The target is a YcfA-like protein from Bacillota, possibly a single domain of it, and the binder is a nanobody of 126 residues.

Target sequence: MGKFEKLLKRFNQHPVPLDISYQEAARLLLVIGCSMRKRSGSHRVFTYLGYSKLIVLMENENLRPYQVQDIKDLLKYIGIKAR

Starting nanobody: QVQLVESGGGLVQAGGSLRLSCAVSGRTSSVRLAGWFRQAPGKEREFVATILLSIGYTLYADSVKGRFTISRDTAKNMVFLQMNSLKIEDTALYYCAVRPRPRGPIDEGEDAYDYWGQGTQVTVSS

In silico complex, binder last:
């Protein structure tokens, strides 16, 4: 099972995981085709062409539950499912 | 600005195997999604399989699950379709197709793909 498949399964955990790092999430978002733009402070804004919501993460912080859900929503839009 | 050439088609007996290849040239660094479609005479072109090249995520039509495997060699800019346990109904002209940049959902529809090859014929005999 590949590193990305393991990470995808973590996004689907119940209860919502609190230990997904910024670096893991950012790498996933970039690899699936998001663009990243730095904002002030630690804000990092990710966009995906054809998807209307922005995903905002904080560099050097683990993802909060709403950020986990935001990424899950993007994965659902793209059609990427954990196996 | 991307060119695709399929190869590996031919005549094979039912139950046999074939491996199709798709050579991708031109602006290959922009290619993100690759897929295989097929068209039998008198039918609409149908989805077979797709792969998201960056992470190797795959999606298959139900009719080929467990028998066909899509794969890639990113260093050689090649996409493959390994076809096992071939059936007479697999007879078709097989097309490779790509989308150069990630946008929208990974879709089974032809509209999701921007560049197409000319096709390679697969004929399965009894």
């Amino acid at each position: 099972m590949g590193k990305f498949e393991k990470l995808l399964k973590r996004f689907n955990q119940h209860p919502v995981p609190l230990d997904i790092s910024y670096q893991e999430a950012a790498r996933l978002l970039l690899v699936i085709g998001c663009s990243m733009r730095k904002r002030s402070g630690s804000h990092r804004v990710f966009t995906y062409l054809g998807y209307s919501k922005l995903i905002v993460l904080m560099e050097n912080e683990n993802l909060r539950p709403y950020q986990v859900q935001d990424i899950k929503d993007l994965l659902k839009y793209i059609g990427i499912k954990a196996r | 600005q991307v060119q695709l050439v399929e190869s590996g088609g031919g005549l094979v007996q039912a139950g046999g195997s074939l491996r199709l290849s798709c050579a991708v040239s031109g602006r290959t660094s922009s290619v993100r999604l690759a897929g295989w479609f097929r068209q039998a005479p008198g039918k609409e072109r149908e989805f077979v399989a797709t792969i998201l090249l960056s992470i190797g995520y795959t999606l298959y039509a139900d009719s080929v699950k467990g028998r066909f495997t899509i794969s890639r060699d990113t260093a050689k800019n090649m996409v493959f379709l390994q076809m096992n346990s071939l059936k007479i109904e697999d007879t078709a002209l097989y097309y490779c197709a790509v989308r150069p940049r990630p946008r929208g959902p990974i879709d089974e529809g032809e509209d999701a793909y921007d560049y197409w090859g000319q096709g390679t014929q697969v004929t399965v005999s009894s």

The site on the target includes helix residues F4, V31, I32, Y77 and I78, and loop residues G33, Y48, L49, G79, I80, K81 and R83. Numbering is sequential along each chain and follows no antibody scheme. Every structure and outcome here is a prediction, with no binding experiment behind it. Each trial mutates the incumbent, the best nanobody so far.

## Trial 1

Binder R101 grazes target L49, while I106 packs against target I78 and bonds to it backbone to backbone. What does R101Y + I106Y do in CDR3?

Prediction: The pair is advantageous and becomes the incumbent. Y101 makes no lasting contact, but Y106 keeps the I78 interactions, reaches target I80 and hydrogen-bonds to the backbone of target I32. These additions, with new CDR2 packing, may explain the gain.

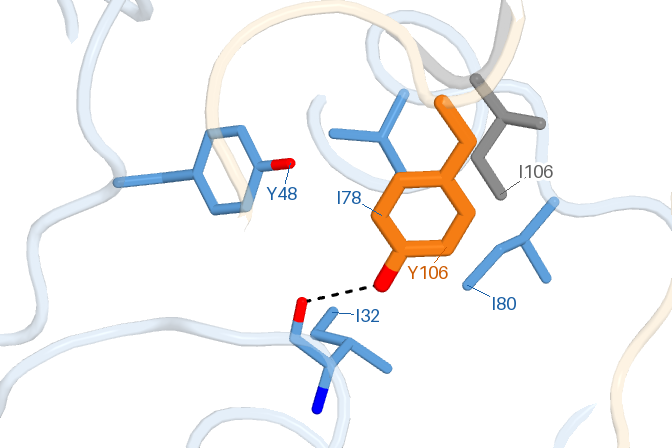
I106Y beside target I32, Y48, I78 and I80, with the old side chain gray, the new orange and target residues blue. These views use one predicted model apiece and draw its polar contacts as dashes; some don't hold up in repeat predictions, and the text doesn't count them.

## Trial 2

Binder S30 has no stable partner, R103 contacts target Y48 and L49, and Y106 meets target I32, I78 and I80. How does S30D + R103G + Y106L fare?

Prediction: It underperforms in silico. D30 finds no partner, G103 gives up the L49 packing, and L106 lacks the hydroxyl to bond with I32. Either loss could matter.

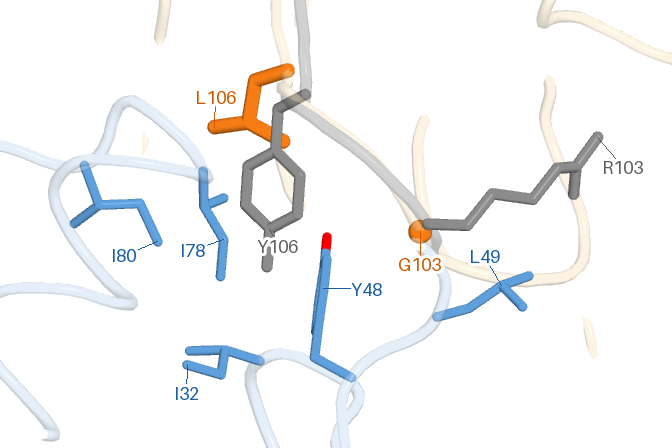
Y106L and R103G with target I32, Y48, L49, I78 and I80.

## Trial 3

In the incumbent's CDR2, S54 brushes target V31 and T58 makes no consistent contact. What follows from S54I + T58S?

Prediction: The pair is severely damaging, leaving no reliable binding pose. Isoleucine may be too bulky beside V31, though the sparse original contacts explain little.

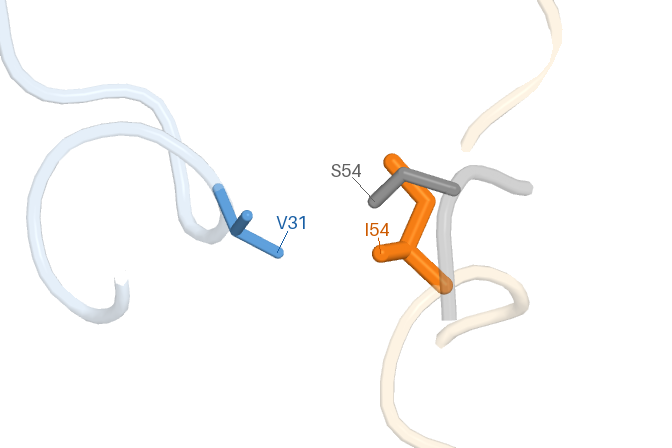
S54I beside target V31.

## Trial 4

Binder S54 lies at the edge of target V31, and P105 rests against target Y77. What about S54M + P105L?

Prediction: It underperforms badly in silico, and its placement is uncertain. Crowding at 54 is one possible cause; losing the proline that stiffens CDR3 is another.

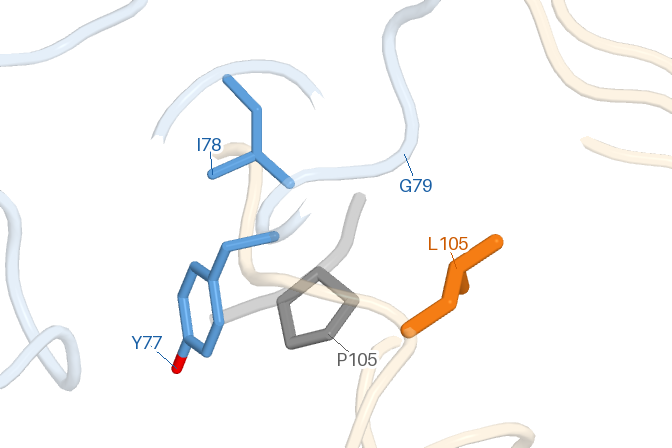
P105L with target Y77, I78 and G79.

## Trial 5

Binder R32, in CDR1, has no steady partner. R103 contacts target Y48 and L49, and Y106 meets target I32, I78 and I80. Where does R32Y + R103S + Y106I lead?

Prediction: It outperforms the incumbent in silico and replaces it. Binder Y32 packs against target I32 and hydrogen-bonds to its backbone and to Y48. S103 retains L49, and I106 retains I78. Y32 plausibly takes over the bond Y106 supplied, although its contribution is not isolated.

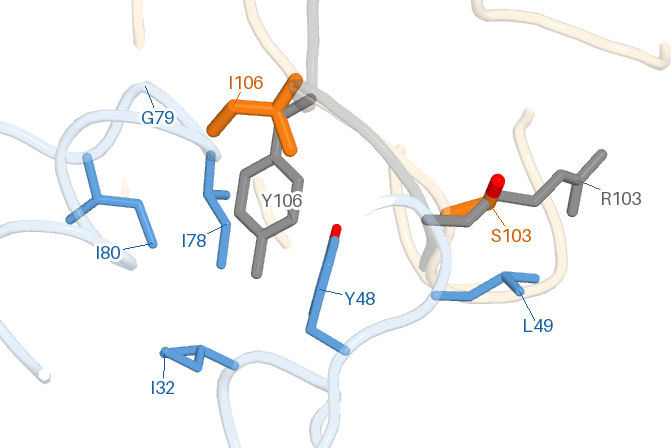
Y106I and R103S with target I32, Y48, L49 and I78 to I80.

## Trial 6

Binder L52 scarcely reaches target I80, while S103 lies against target L49. How does L52F + S103R compare?

Prediction: The pair is damaging. F52 packs against target I32 and I80, and R103 keeps L49, but binder Y32 loses its packing on I32. The two rings may compete for space.

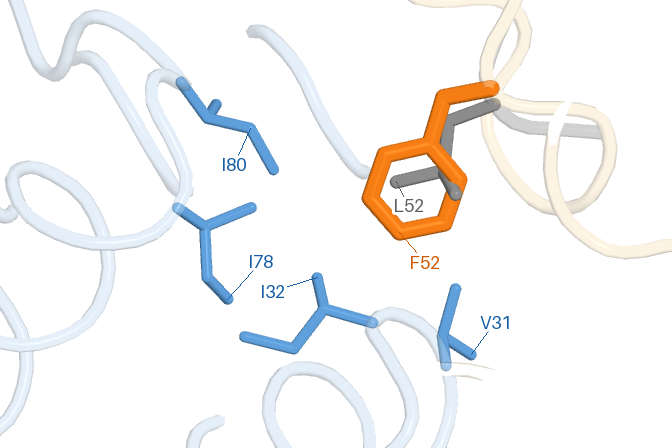
L52F with target V31, I32, I78 and I80.

## Trial 7

Binder Y32 bonds to target I32 and Y48, and I55 sits against target F4 and V31. What happens with Y32F + I55F?

Prediction: This variant underperforms in silico. F55 extends to target L8, L28, I32 and I80, but F32, lacking a hydroxyl, loses the hydrogen bonds and only skims the surface. Broader hydrophobic contact apparently fails to compensate.

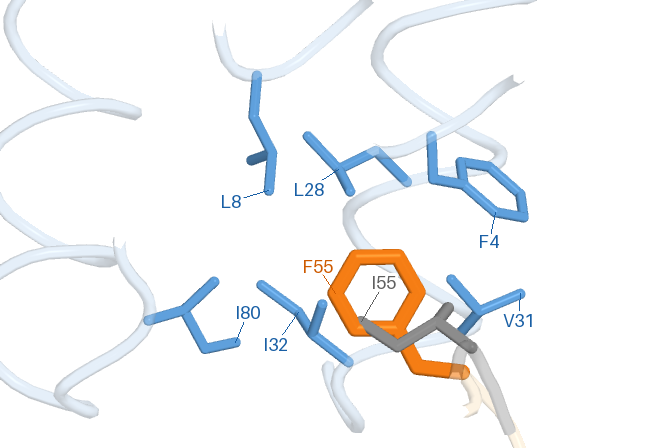
I55F among target F4, L8, L28, V31, I32 and I80.

## Trial 8

Binder I55 touches target F4 and V31, whereas Y101 has no regular partner. What should we expect from I55V + Y101R?

Prediction: The change is advantageous, and both mutations carry forward. V55 keeps the same partners with a smaller side chain, and R101 makes no lasting contact, so the contacts leave the gain unexplained.

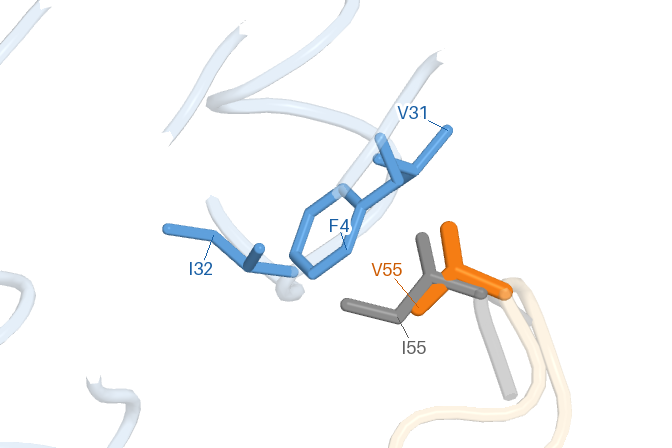
I55V with target F4, V31 and I32.

## Trial 9

Binder Y57 packs against target F4 and I80 and bonds to the K81 backbone. G104 bonds through its backbone to target Y48 and L49. What does Y57W + G104D do?

Prediction: It is strongly damaging, with no dependable pose. Tryptophan may fit poorly in the tyrosine's place, or aspartate may strain a backbone shape that glycine adopts easily.

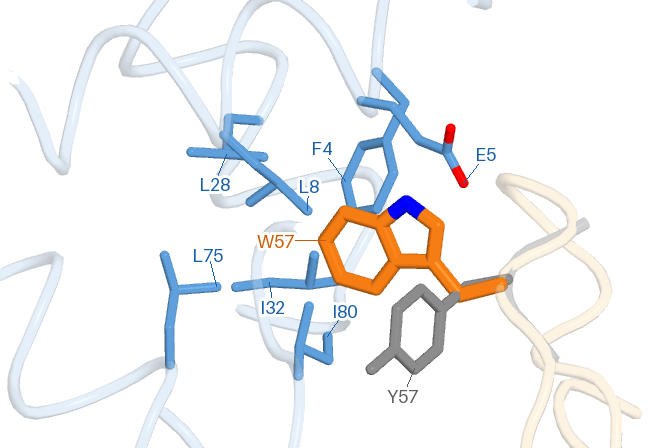
Y57W laid onto the incumbent's pose, near target F4, E5, L8 and I80.

## Trial 10

Binder V55 contacts target F4 and V31, and S103 contacts target L49. How does V55I + S103T, adding a carbon to each, fare?

Prediction: It underperforms in silico. Both keep their partners and T103 adds a bond to the L49 backbone, but binder Y57 loses its packing against F4. The larger I55 may nudge it aside.

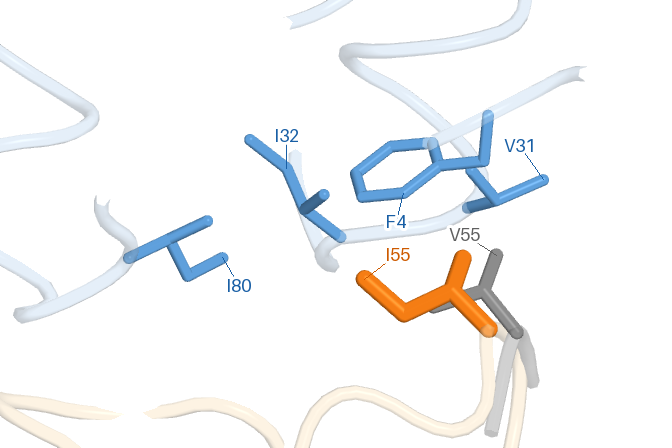
V55I with target F4, V31, I32 and I80.

## Trial 11

Binder L52 grazes target I32 and I80, P102 rests on target G33 and Y48, and G104 bonds to Y48 and L49. What comes of L52W + P102V + G104E?

Prediction: The trio is highly damaging and cannot be placed with confidence. Replacing proline and glycine may reshape CDR3, while tryptophan may crowd the interface.

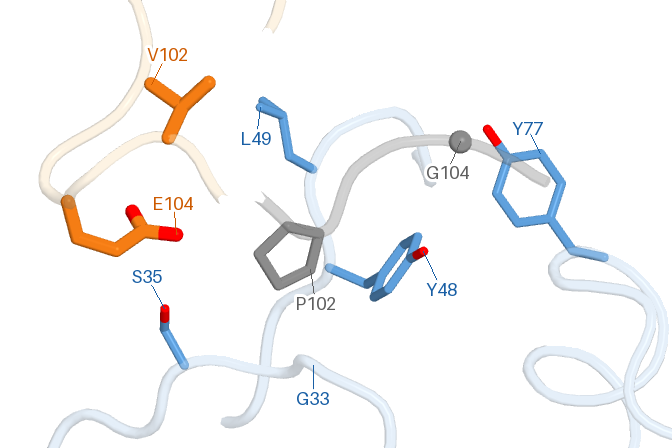
P102V and G104E laid onto the incumbent's pose, near target G33, Y48 and L49.

## Trial 12

Binder Y32 bridges target I32 and Y48, while L59 lightly touches target G79 and R83. What about Y32G + L59Y?

Prediction: It underperforms by a wide margin in silico. Neither new residue holds a contact. Binder L52 and I106 gain some packing, probably too little to replace the tyrosine bridge.

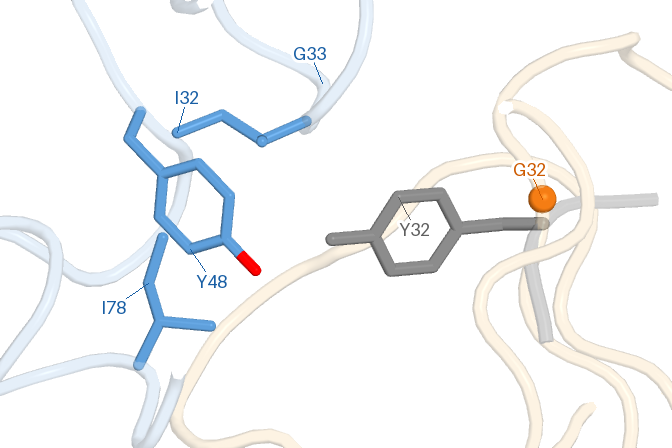
Binder Y32G with target I32, G33, Y48 and I78.

## Trial 13

Binder Y57 engages target F4, I80 and K81, and S103 meets target L49. Where does Y57P + S103T lead?

Prediction: The pair is very damaging, and no trustworthy pose emerges. Proline removes the aromatic ring and restricts the backbone, which could disrupt CDR2; T103 may also contribute.

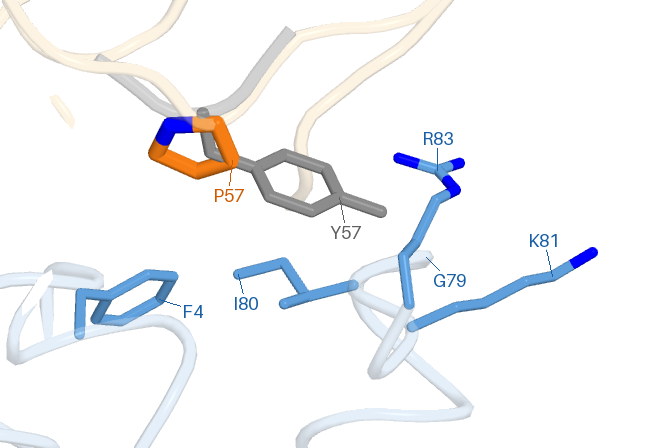
Y57P laid onto the incumbent's pose, near target F4, I80 and K81.

## Trial 14

Binder Y32 contacts target I32 and Y48, Y57 contacts target F4, I80 and K81, and P105 contacts target Y77. How does Y32I + Y57N + P105K compare?

Prediction: It underperforms heavily in silico, without a settled pose. Removing a packing ring from each CDR probably leaves too little to position the nanobody.

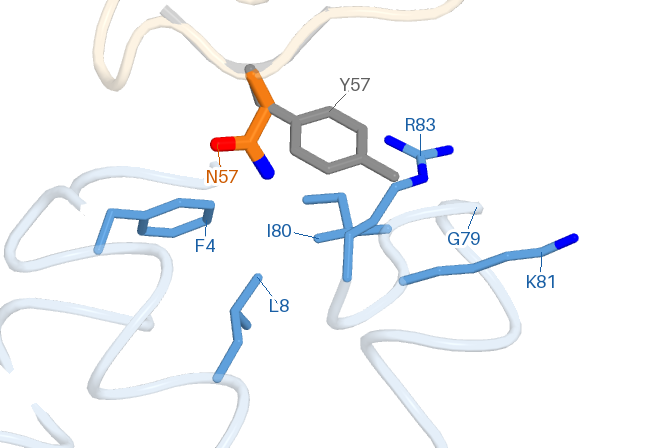
Y57N laid onto the incumbent's pose, near target F4, L8, I80 and K81.

## Trial 15

Binder L52 brushes target I32 and I80, and Y57 engages target F4, I80 and K81. What happens with L52D + Y57M?

Prediction: The effect is severely damaging, and the binding geometry is uncertain. A charge beside hydrophobic residues is probably costly, and methionine cannot reproduce tyrosine's flat ring or hydroxyl.

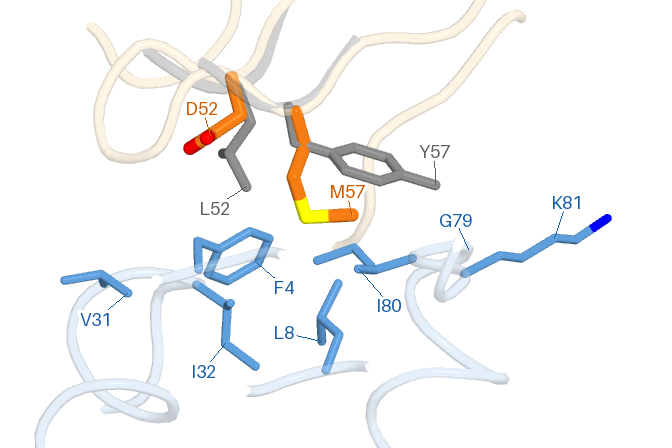
Y57M and L52D laid onto the incumbent's pose, near target F4, I32, I80 and K81.

## Trial 16

Binder S54 now packs against target V31 and bonds to its backbone, while Y57 meets target F4, I80 and K81. What does S54A + Y57H do?

Prediction: It greatly underperforms in silico. A54 hardly reaches V31. H57 keeps F4 and I80 but bonds to target E5 instead of K81. Losing both bonds to the target backbone is a likely cause.

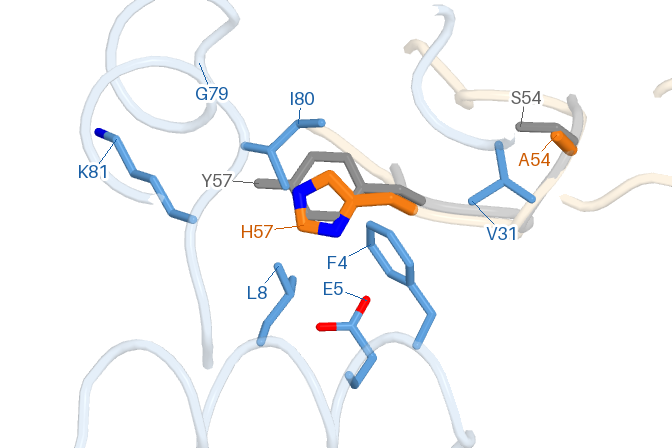
Y57H and S54A with target F4, E5, V31, I80 and K81.

## Trial 17

Binder L59 skims target G79 and R83, and S103 packs against target L49. What follows from L59G + S103L?

Prediction: The pair is strongly damaging. G59 still grazes R83 and L103 still meets L49, so the contacts do not account for so large a drop.

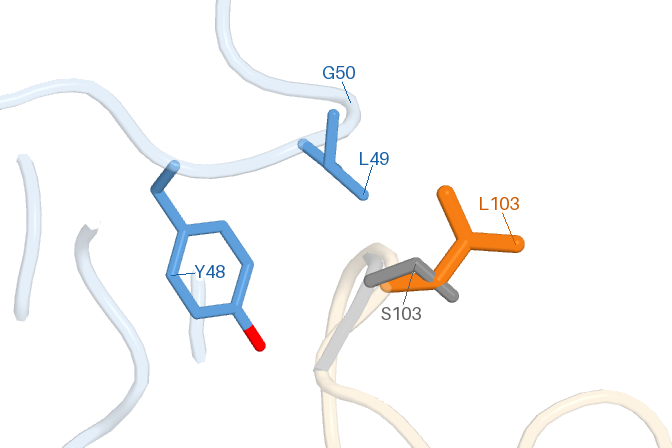
S103L with target Y48, L49 and G50.

## What the target asks of a binder

The best design comes from trial 8. It differs from the start by R32Y + I55V + R103S, far outperforms it in silico, and has a confidently predicted interface.

Final nanobody: QVQLVESGGGLVQAGGSLRLSCAVSGRTSSVYLAGWFRQAPGKEREFVATILLSVGYTLYADSVKGRFTISRDTAKNMVFLQMNSLKIEDTALYYCAVRPRPSGPIDEGEDAYDYWGQGTQVTVSS

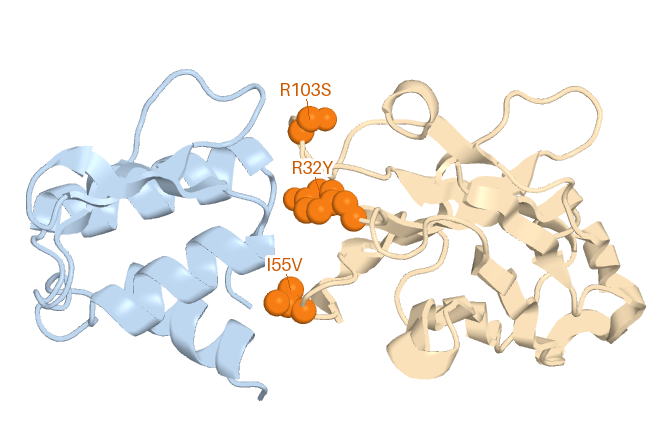
The final complex, with the target pale blue, the binder pale orange and the side chains changed from the start as orange spheres.

Because mutations always come in groups, preferences at single positions are inferences. The predictions favor hydrophobic packing combined with hydrogen bonds to the target backbone. In CDR1, that means tyrosine at 32, bridging target I32 and Y48. In CDR2, it means a small hydroxyl-bearing serine at 54 against target V31, a compact valine at 55 against target F4 and V31, and tyrosine at 57 across target F4, I80 and K81. The backbone of binder T58 adds a bond to target R83.

In CDR3, the predictions favor prolines at 102 and 105 against target Y48 and Y77, serine at 103 beside target L49, and glycine at 104, whose backbone bonds to target Y48 and L49. Isoleucine at 106 covers target I78, although tyrosine also serves in an earlier incumbent.

They disfavor designs that replace binder Y32 or Y57, put a large ring or a charge at 52, remove the hydroxyl at 54, or place an acidic side chain at 104. Extra contacts from larger side chains tend not to pay in these models when either tyrosine loses its hold.